Designing a minibinder against a Paenibacillus DUF1642 protein

The target was a DUF1642 domain-containing protein from Paenibacillus.

Target sequence: MSNVNKPVIPAEVADAIEELRTLRRGEATNRDILLRRERIGNPYYTALISIPYDTLMAALVNGYERELTEEQRKHDILREAYFELLGTEFASGINYTLTTLGVAVSGVNAE

Starting binder sequence: DKEIELLVSYIVAKAQTALLTQDLTKEQKQTIRQLLKKMKDKEEKGTLTFEEIAKIAKELAKIINSN

Folding the sequences together gives this model.
């Protein structure tokens, strides 16, 4: 056995966890974060309740992966395609499309 | 989706240019036309994904760019 549940959580939940851990110079415990899930009106409440309690607990204990937004998923697909097509006009087409539409994708048309 | 629309237009333009200007076999030309039709049909139905565009572009590149 041996597999530990390491959930994929929304980006705003991951942001909340990381910010809470940073605010007290790393002194905020997992318990402190779980308590904020129970307190309406704190700035992290909406994010922390957006996932099940057991999922948040697993994320705090086991670690987590960030859920990609649809925009980030699209950017990842196009970046991968761009590099696979390097040396062809189709890589130029991906760059042209993104640049023409004002969309910045790191590694393609932005740093 | 504007990115799909512009990518498709760009790919079609480049592949059609290759059909007119490159010394391609009859089989290569037919394969290019089939890939373009598949892509355009899916775009019209609204079922074309970025993954599919990338795959079609790679297949076209193998023919057009000798990859």
């Amino acid at each position: 056995m041996s597999n530990v549940n390491k959930p994929v959580i929304p980006a705003e939940v991951a942001d909340a966890i990381e910010e809470l851990r940073t605010l007290r110079r790393g002194e905020a415990t997992n318990r402190d974060i779980l308590l904020r899930r129970e307190r309406i009106g704190n700035p992290y409440y909406t994010a922390l309740i957006s996932i099940p309690y057991d999922t948040l607990m697993a994320a705090l204990v086991n670690g987590y992966e960030r859920e990609l937004t649809e925009e980030q998923r699209k950017h990842d697909i196009l970046r991968e395609a761009y590099f696979e097509l390097l040396g062809t006009e189709f890589a130029s087409g991906i760059n042209y499309t993104l640049t023409t539409l004002g969309v910045a994708v790191s590694g393609v048309n932005a740093e | 989706d504007k990115e799909i629309e512009l990518l498709v237009s760009y790919i079609v333009a480049k592949a059609q240019t290759a059909l007119l200007t490159q010394d391609l076999t009859k089989e290569q030309k037919q394969t290019i036309r089939q890939l373009l039709k598949k892509m355009k049909d899916k775009e019209e139905k609204g079922t074309l994904t970025f993954e599919e565009i990338a795959k079609i572009a790679k297949e076209l590149a193998k023919i057009i760019n000798s990859n």

Every structure and every effect of a substitution described here was predicted by computer, not measured.

The first variant changed the binder by E3R, Y10F and L60I, and predicted affinity fell. In the starting design, E3 formed a salt bridge with target K74, Y10 hydrogen-bonded to the backbone of target E89, and L60 rested on target F90. Arginine reversed a charge and phenylalanine removed a hydroxyl, either of which could have hurt, but the variant could not be placed reliably on the target.

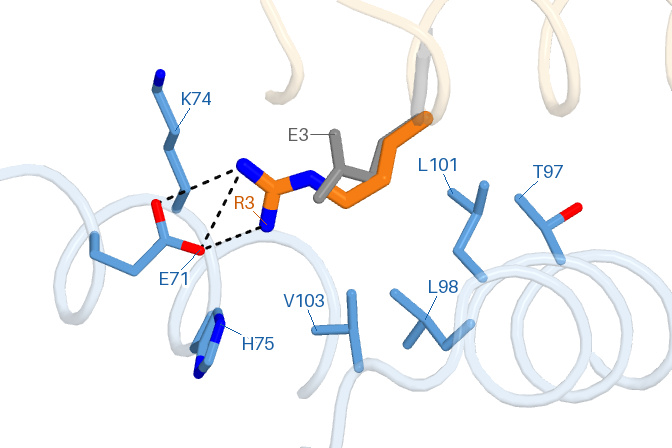
Binder E3R near target E71, K74 and L101, with the old side chain gray, the new one orange and target residues blue. In every panel, a dashed line is a polar contact in that particular model; some don't hold up in repeat predictions, and the text doesn't count them.

L60F alone also lowered predicted affinity. The leucine, in the binder's third helix, had lain against target F90. A larger, stiffer ring may have fitted poorly there, although no dependable model of the complex emerged to show it.

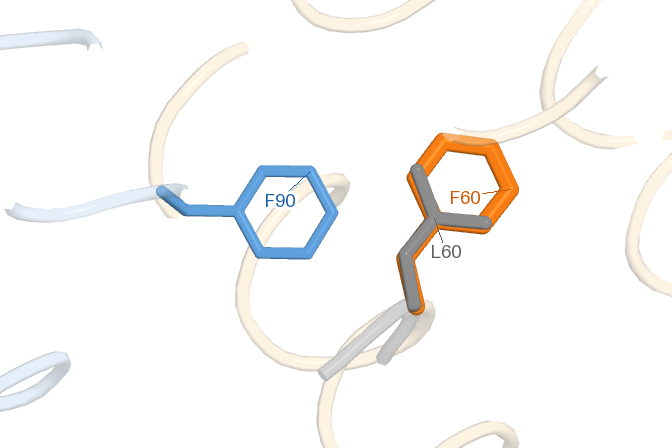
Binder L60F beside target F90.

With L7H, I11L and I64R, predicted affinity fell steeply. Binder L7 had contacted target I94 and T97, while I11 and I64 met target F90. The new contacts were uncertain, but putting polar and charged groups against this largely nonpolar surface was a plausible cause.

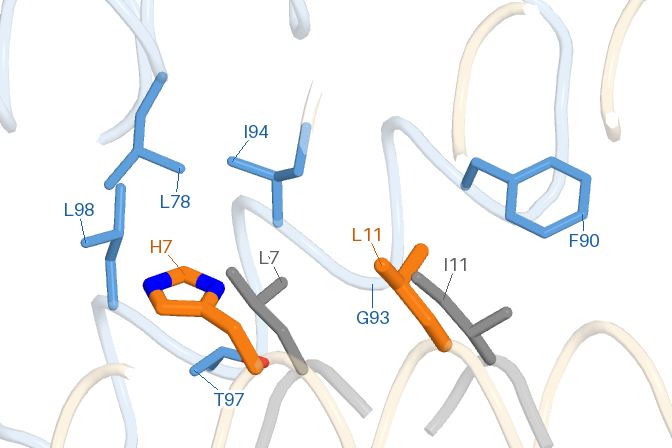
Binder L7H and I11L near target F90, I94 and T97.

Y10W with N65R raised predicted affinity, and this variant became the current lead. Like the tyrosine, W10 hydrogen-bonded to the backbone of target E89 and lay over target G93 and Y96, but it also reached target S92. Glycine leaves room on a helix surface for a broad ring, which may explain the gain. Binder R65 gave up the asparagine's contact with target T88, while binder S66 gained a hydrogen bond to the backbone of target G87, so either substitution could have contributed.

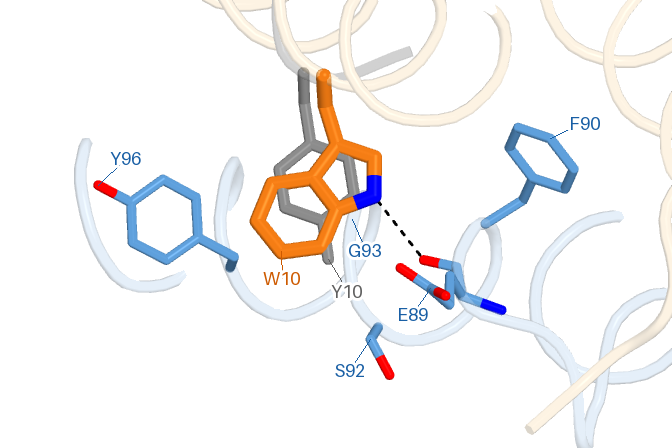
Binder Y10W near target E89, S92, G93 and Y96.

Predicted affinity held steady with E3I, which was not kept. Isoleucine still touched target L101 but lost target T97 and the salt bridge to target K74. Compensation may have come from binder D1 pairing with that lysine instead, and from removing a negative charge near target E71.

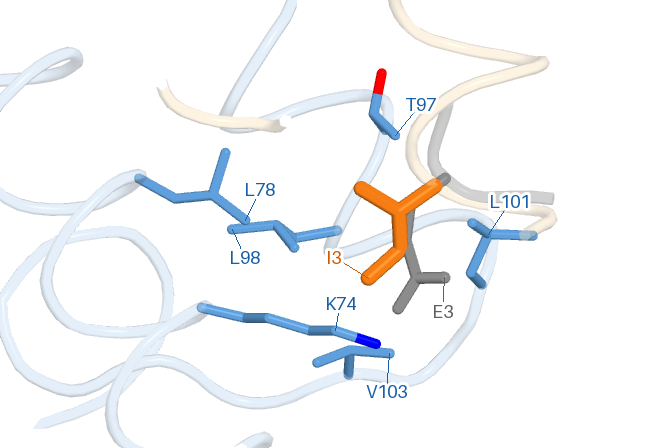
Binder E3I near target K74, T97 and L101.

Combining L6T, L7Q and F50W brought a large fall in predicted affinity. Binder T6 kept target T97 but no longer reached T100 or L101, and binder W50 exchanged target K74 for I77. Q7 made hydrogen bonds to target T97 and the I94 backbone, which may not have repaid the cost of taking an amide out of water. Elsewhere, binder W10 and S66 lost their hydrogen bonds, and binder E51 lost its salt bridge to target R73.

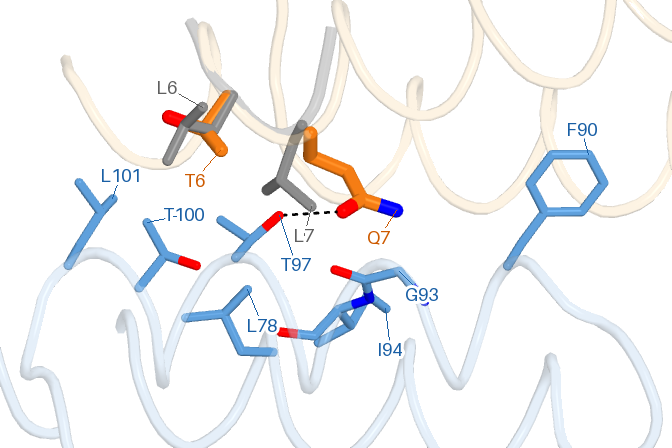
Binder L7Q and L6T near target I94, T97, T100 and L101.

L6T, W10T and S66T together lowered predicted affinity. T6 again reached only target T97, and T10 kept only target G93, losing the hydrogen bond to the E89 backbone. T66 touched target G87 and T88 without serine's hydrogen bond. The smaller side chains on the first helix probably left too much of the target uncovered.

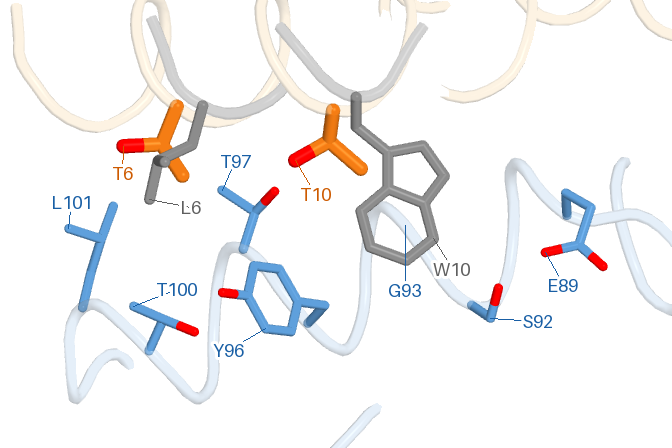
Binder W10T and L6T near target G93, Y96, T97 and L101.

After E3S, L7Q and I11E, predicted affinity dropped sharply, and the binder's placement became uncertain. Serine could not preserve the salt bridge to target K74, though E3I had suggested that it was replaceable. Likelier causes were the amide where leucine had met target I94 and the charge where isoleucine had met target F90.

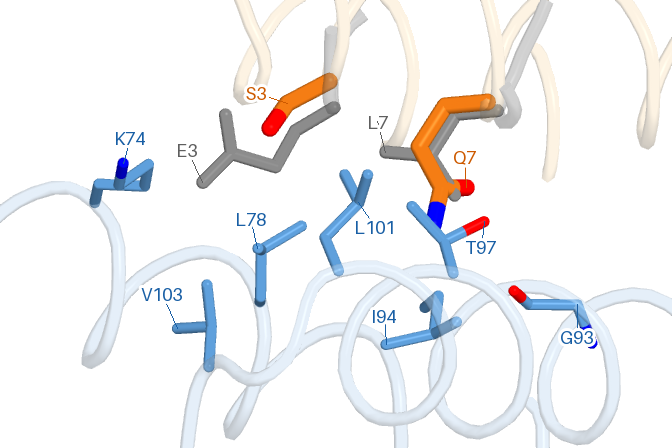
Binder E3S and L7Q, laid onto the earlier design's pose, near target K74, I94 and T97.

A57V, L60Y and S66T sent predicted affinity far below that of the current lead. Binder A57 and L60 had both touched target F90, and S66 had bonded to the backbone of target G87. No trustworthy arrangement was found, but the result echoed L60F in suggesting that position 60 did not suit an aromatic ring.

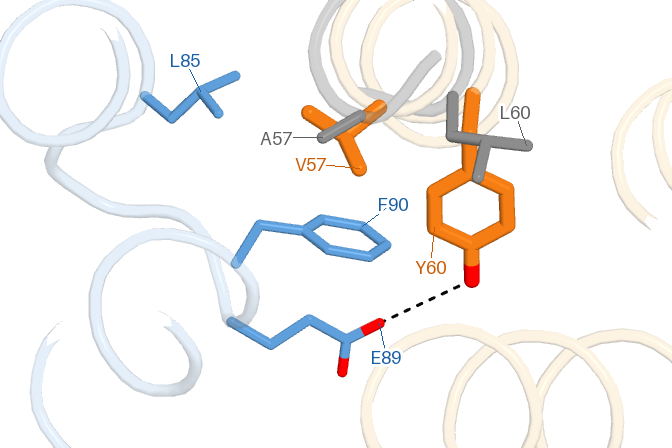
Binder A57V and L60Y near target L85, E89 and F90.

With A57M alone, predicted affinity rose, and the substitution joined Y10W and N65R in the current lead. Alanine had reached only target F90, whereas methionine also contacted target L85 and I94. Its long, flexible, nonpolar side chain apparently filled hydrophobic space that a methyl group had left empty.

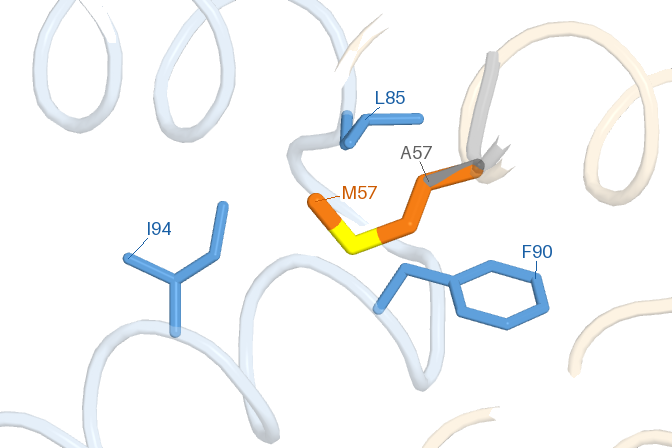
Binder A57M among target L85, F90 and I94.

K2P, I11T and E59S left predicted affinity about level and were not carried forward. P2 still touched target L101, T11 still touched target F90, and binder position 59 had no lasting contact before or after. Proline is often tolerated at the start of a helix, and threonine retains isoleucine's branched shape, which may explain why little changed.

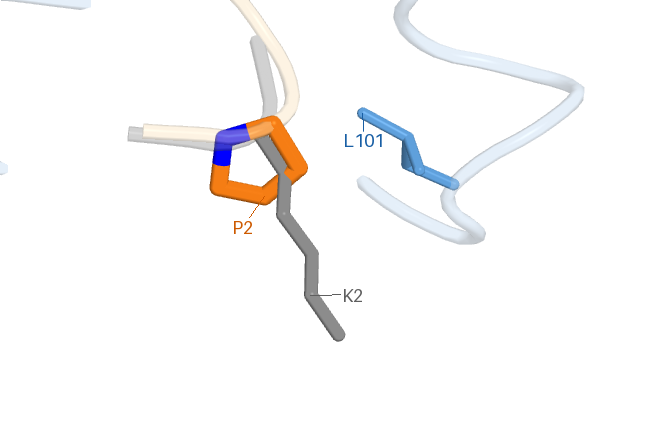
Binder K2P beside target L101.

The variant with E3N, A61R and I64M lost a great deal of predicted affinity. N3 retained only target L101, while M64 settled against target F90, which isoleucine had only grazed. R61 extended beyond target F90 to L85 and T88, and binder F50 lost target I77. A bulky, charged residue in place of alanine may have disturbed the third helix's fit despite touching more of the target.

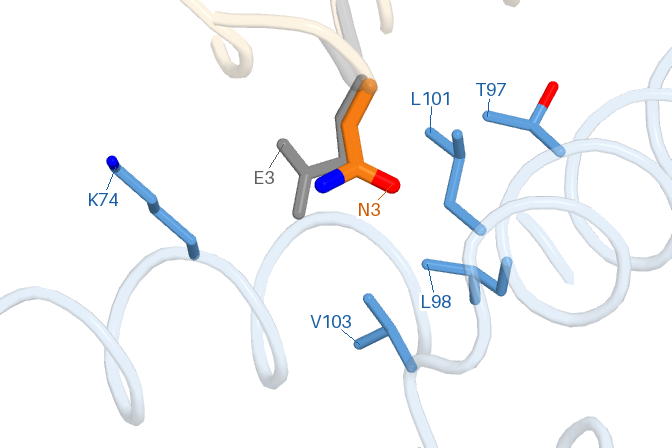
Binder E3N near target K74, T97 and L101.

Pairing E3F with M57F made predicted affinity fall steeply, and no reliable complex was modelled. F3 removed the charge that had paired with target K74. At binder position 57, a rigid ring may have been unable to follow methionine's path among target L85, F90 and I94, but the effects could not be separated.

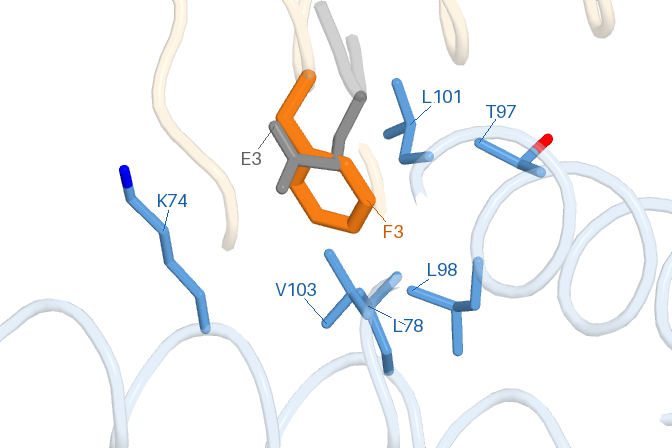
Binder E3F near target K74, L78 and L101.

Predicted affinity fell with W10T and M57L. Leucine preserved methionine's contacts with target L85, F90 and I94, although binder K58 lost target L85. T10 kept target G93 but gave up S92, Y96 and the hydrogen bond to E89, making the missing tryptophan the likelier cause.

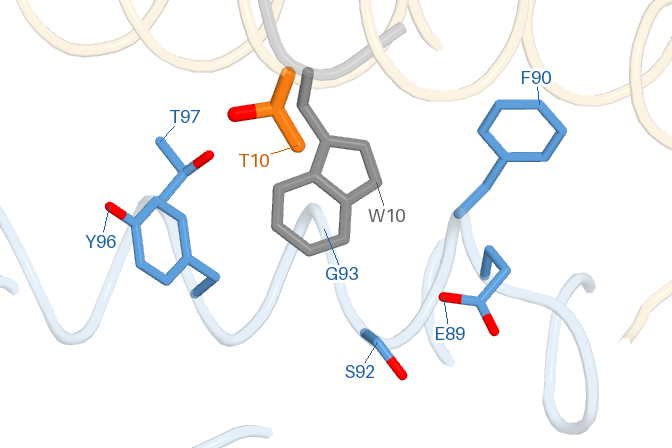
Binder W10T near target E89, S92, G93 and Y96.

K14Y with A61M produced a large drop in predicted affinity. Y14 touched target E89 and F90 but lacked lysine's salt bridge to E89, while M61 spread from target F90 onto L85 and T88. Binder W10 lost its hydrogen bond and binder I11 lost target F90, suggesting that the added bulk displaced useful neighbors.

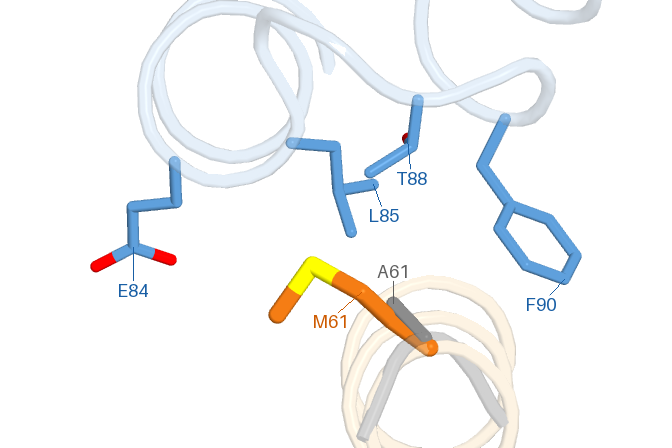
Binder A61M near target L85, T88 and F90.

L6I made no appreciable difference to predicted affinity, so leucine stayed. Isoleucine kept target T97 and L101 and traded T100 for Y96, while binder L7 shifted from target T97 to G93. These looked like even exchanges.

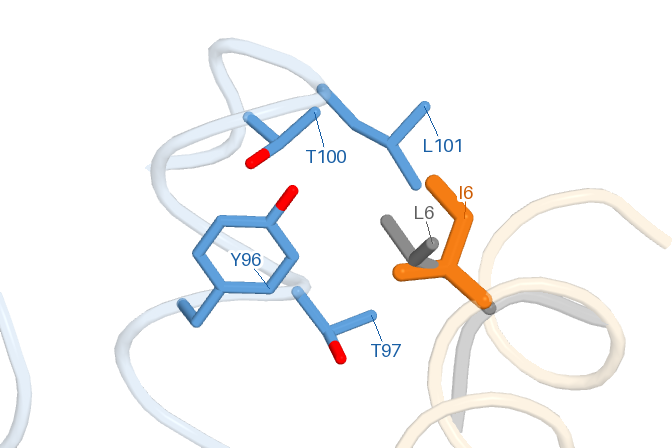
Binder L6I near target Y96, T97, T100 and L101.

With L7Y, K14V and A61S, predicted affinity fell a long way. Y7 added target L78 to leucine's contacts, V14 lost the salt bridge to target E89, and S61 brought a polar side chain against target F90. Binder L6 and F50 also lost target T100 and I77, respectively. Crowding, the missing charge or poorly satisfied hydroxyls could each have contributed.

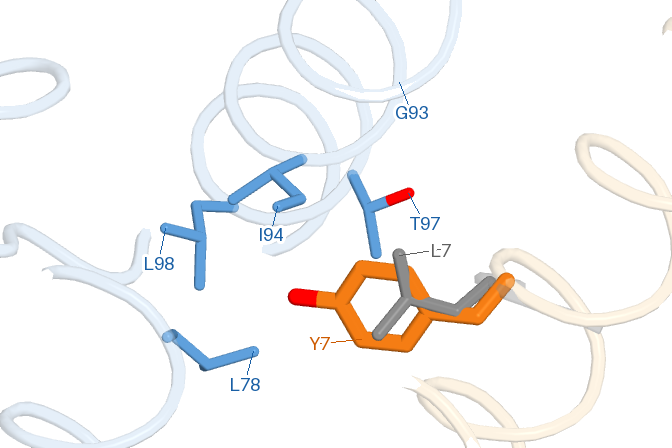
Binder L7Y near target L78, I94 and T97.

Predicted affinity was essentially unchanged by L6F, and the current lead stood. Phenylalanine kept target T97, T100 and L101 and added Y96. As with L6I, the site seemed to accept another hydrophobic shape without rewarding it.

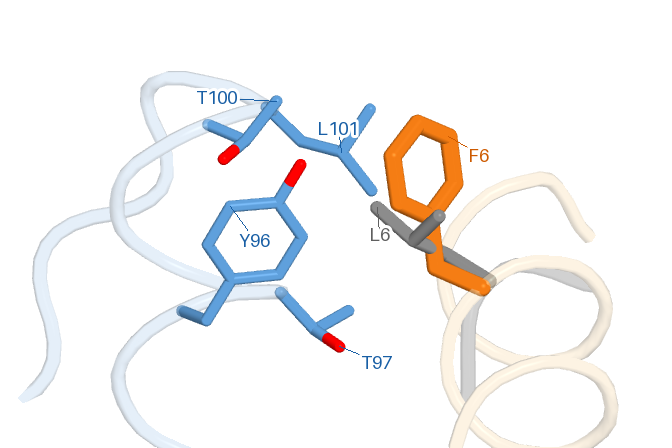
Binder L6F near target Y96, T97, T100 and L101.

I11T, F50I and A54V together raised predicted affinity, and all were kept. T11 retained target F90, and I50 retained target K74, I77 and L78. V54 sat against target A81, which alanine had only brushed. Elsewhere, binder D1 gained a salt bridge to target K74, binder E3 a hydrogen bond to target H75, and binder L7 a contact with target L78. Less bulk at position 50 and more at 54 may have seated the helices better, though no single substitution could be credited.

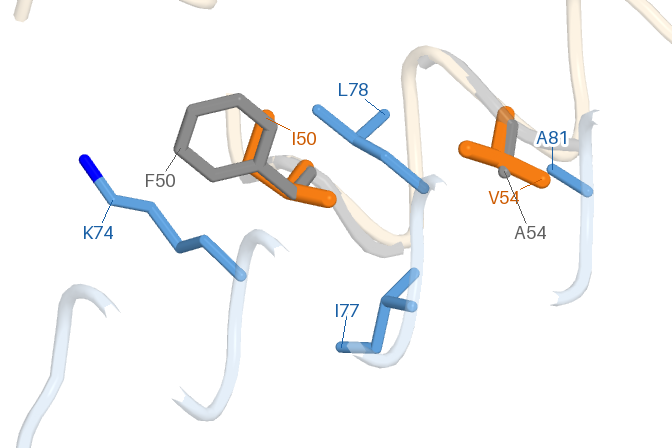
Binder F50I and A54V near target K74, I77, L78 and A81.

That variant was the best overall, with predicted affinity far above the starting design's and a confidently modelled interface. It carried Y10W, I11T, F50I, A54V, A57M and N65R.

Final binder sequence: DKEIELLVSWTVAKAQTALLTQDLTKEQKQTIRQLLKKMKDKEEKGTLTIEEIVKIMKELAKIIRSN

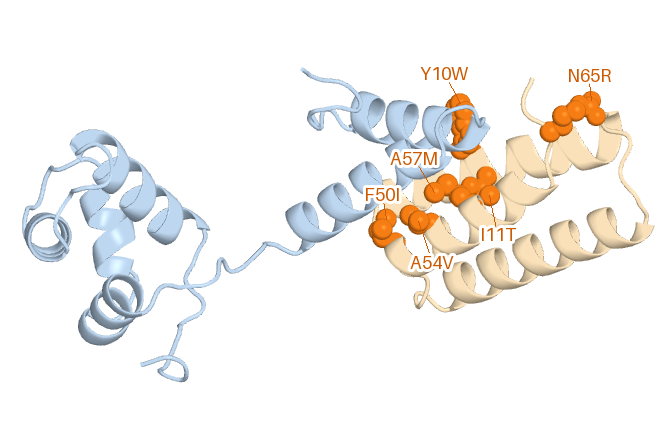
The whole final complex, with the target pale blue, the binder pale orange and side chains that differ from the start as orange spheres.

The predictions favored a binder whose first and third helices covered the target's nonpolar surface around L78, L85, F90, I94 and L101. On the first helix, that meant a sizeable hydrophobic residue at 6, leucine at 7, isoleucine or threonine at 11, and at 10 a broad ring able to hydrogen-bond to the backbone of target E89. On the third, methionine at 57 had the clearest support, alongside leucine at 60, alanine at 61 and the combination of isoleucine at 50 with valine at 54. Around this core, the favored design paired binder D1 and E3 with target K74, binder K14 with target E89, binder E51 with target R73, and binder K58 with target E84, although the charge at position 3 was replaceable.

The predictions disfavored an aromatic ring at binder position 60. They also went against variants with threonine at 6 or 10, polar or aromatic residues at 7, a negative charge at 11, loss of lysine at 14, valine or phenylalanine at 57, or long side chains at 61. Those warnings were less certain, because each came from substitutions made together with others.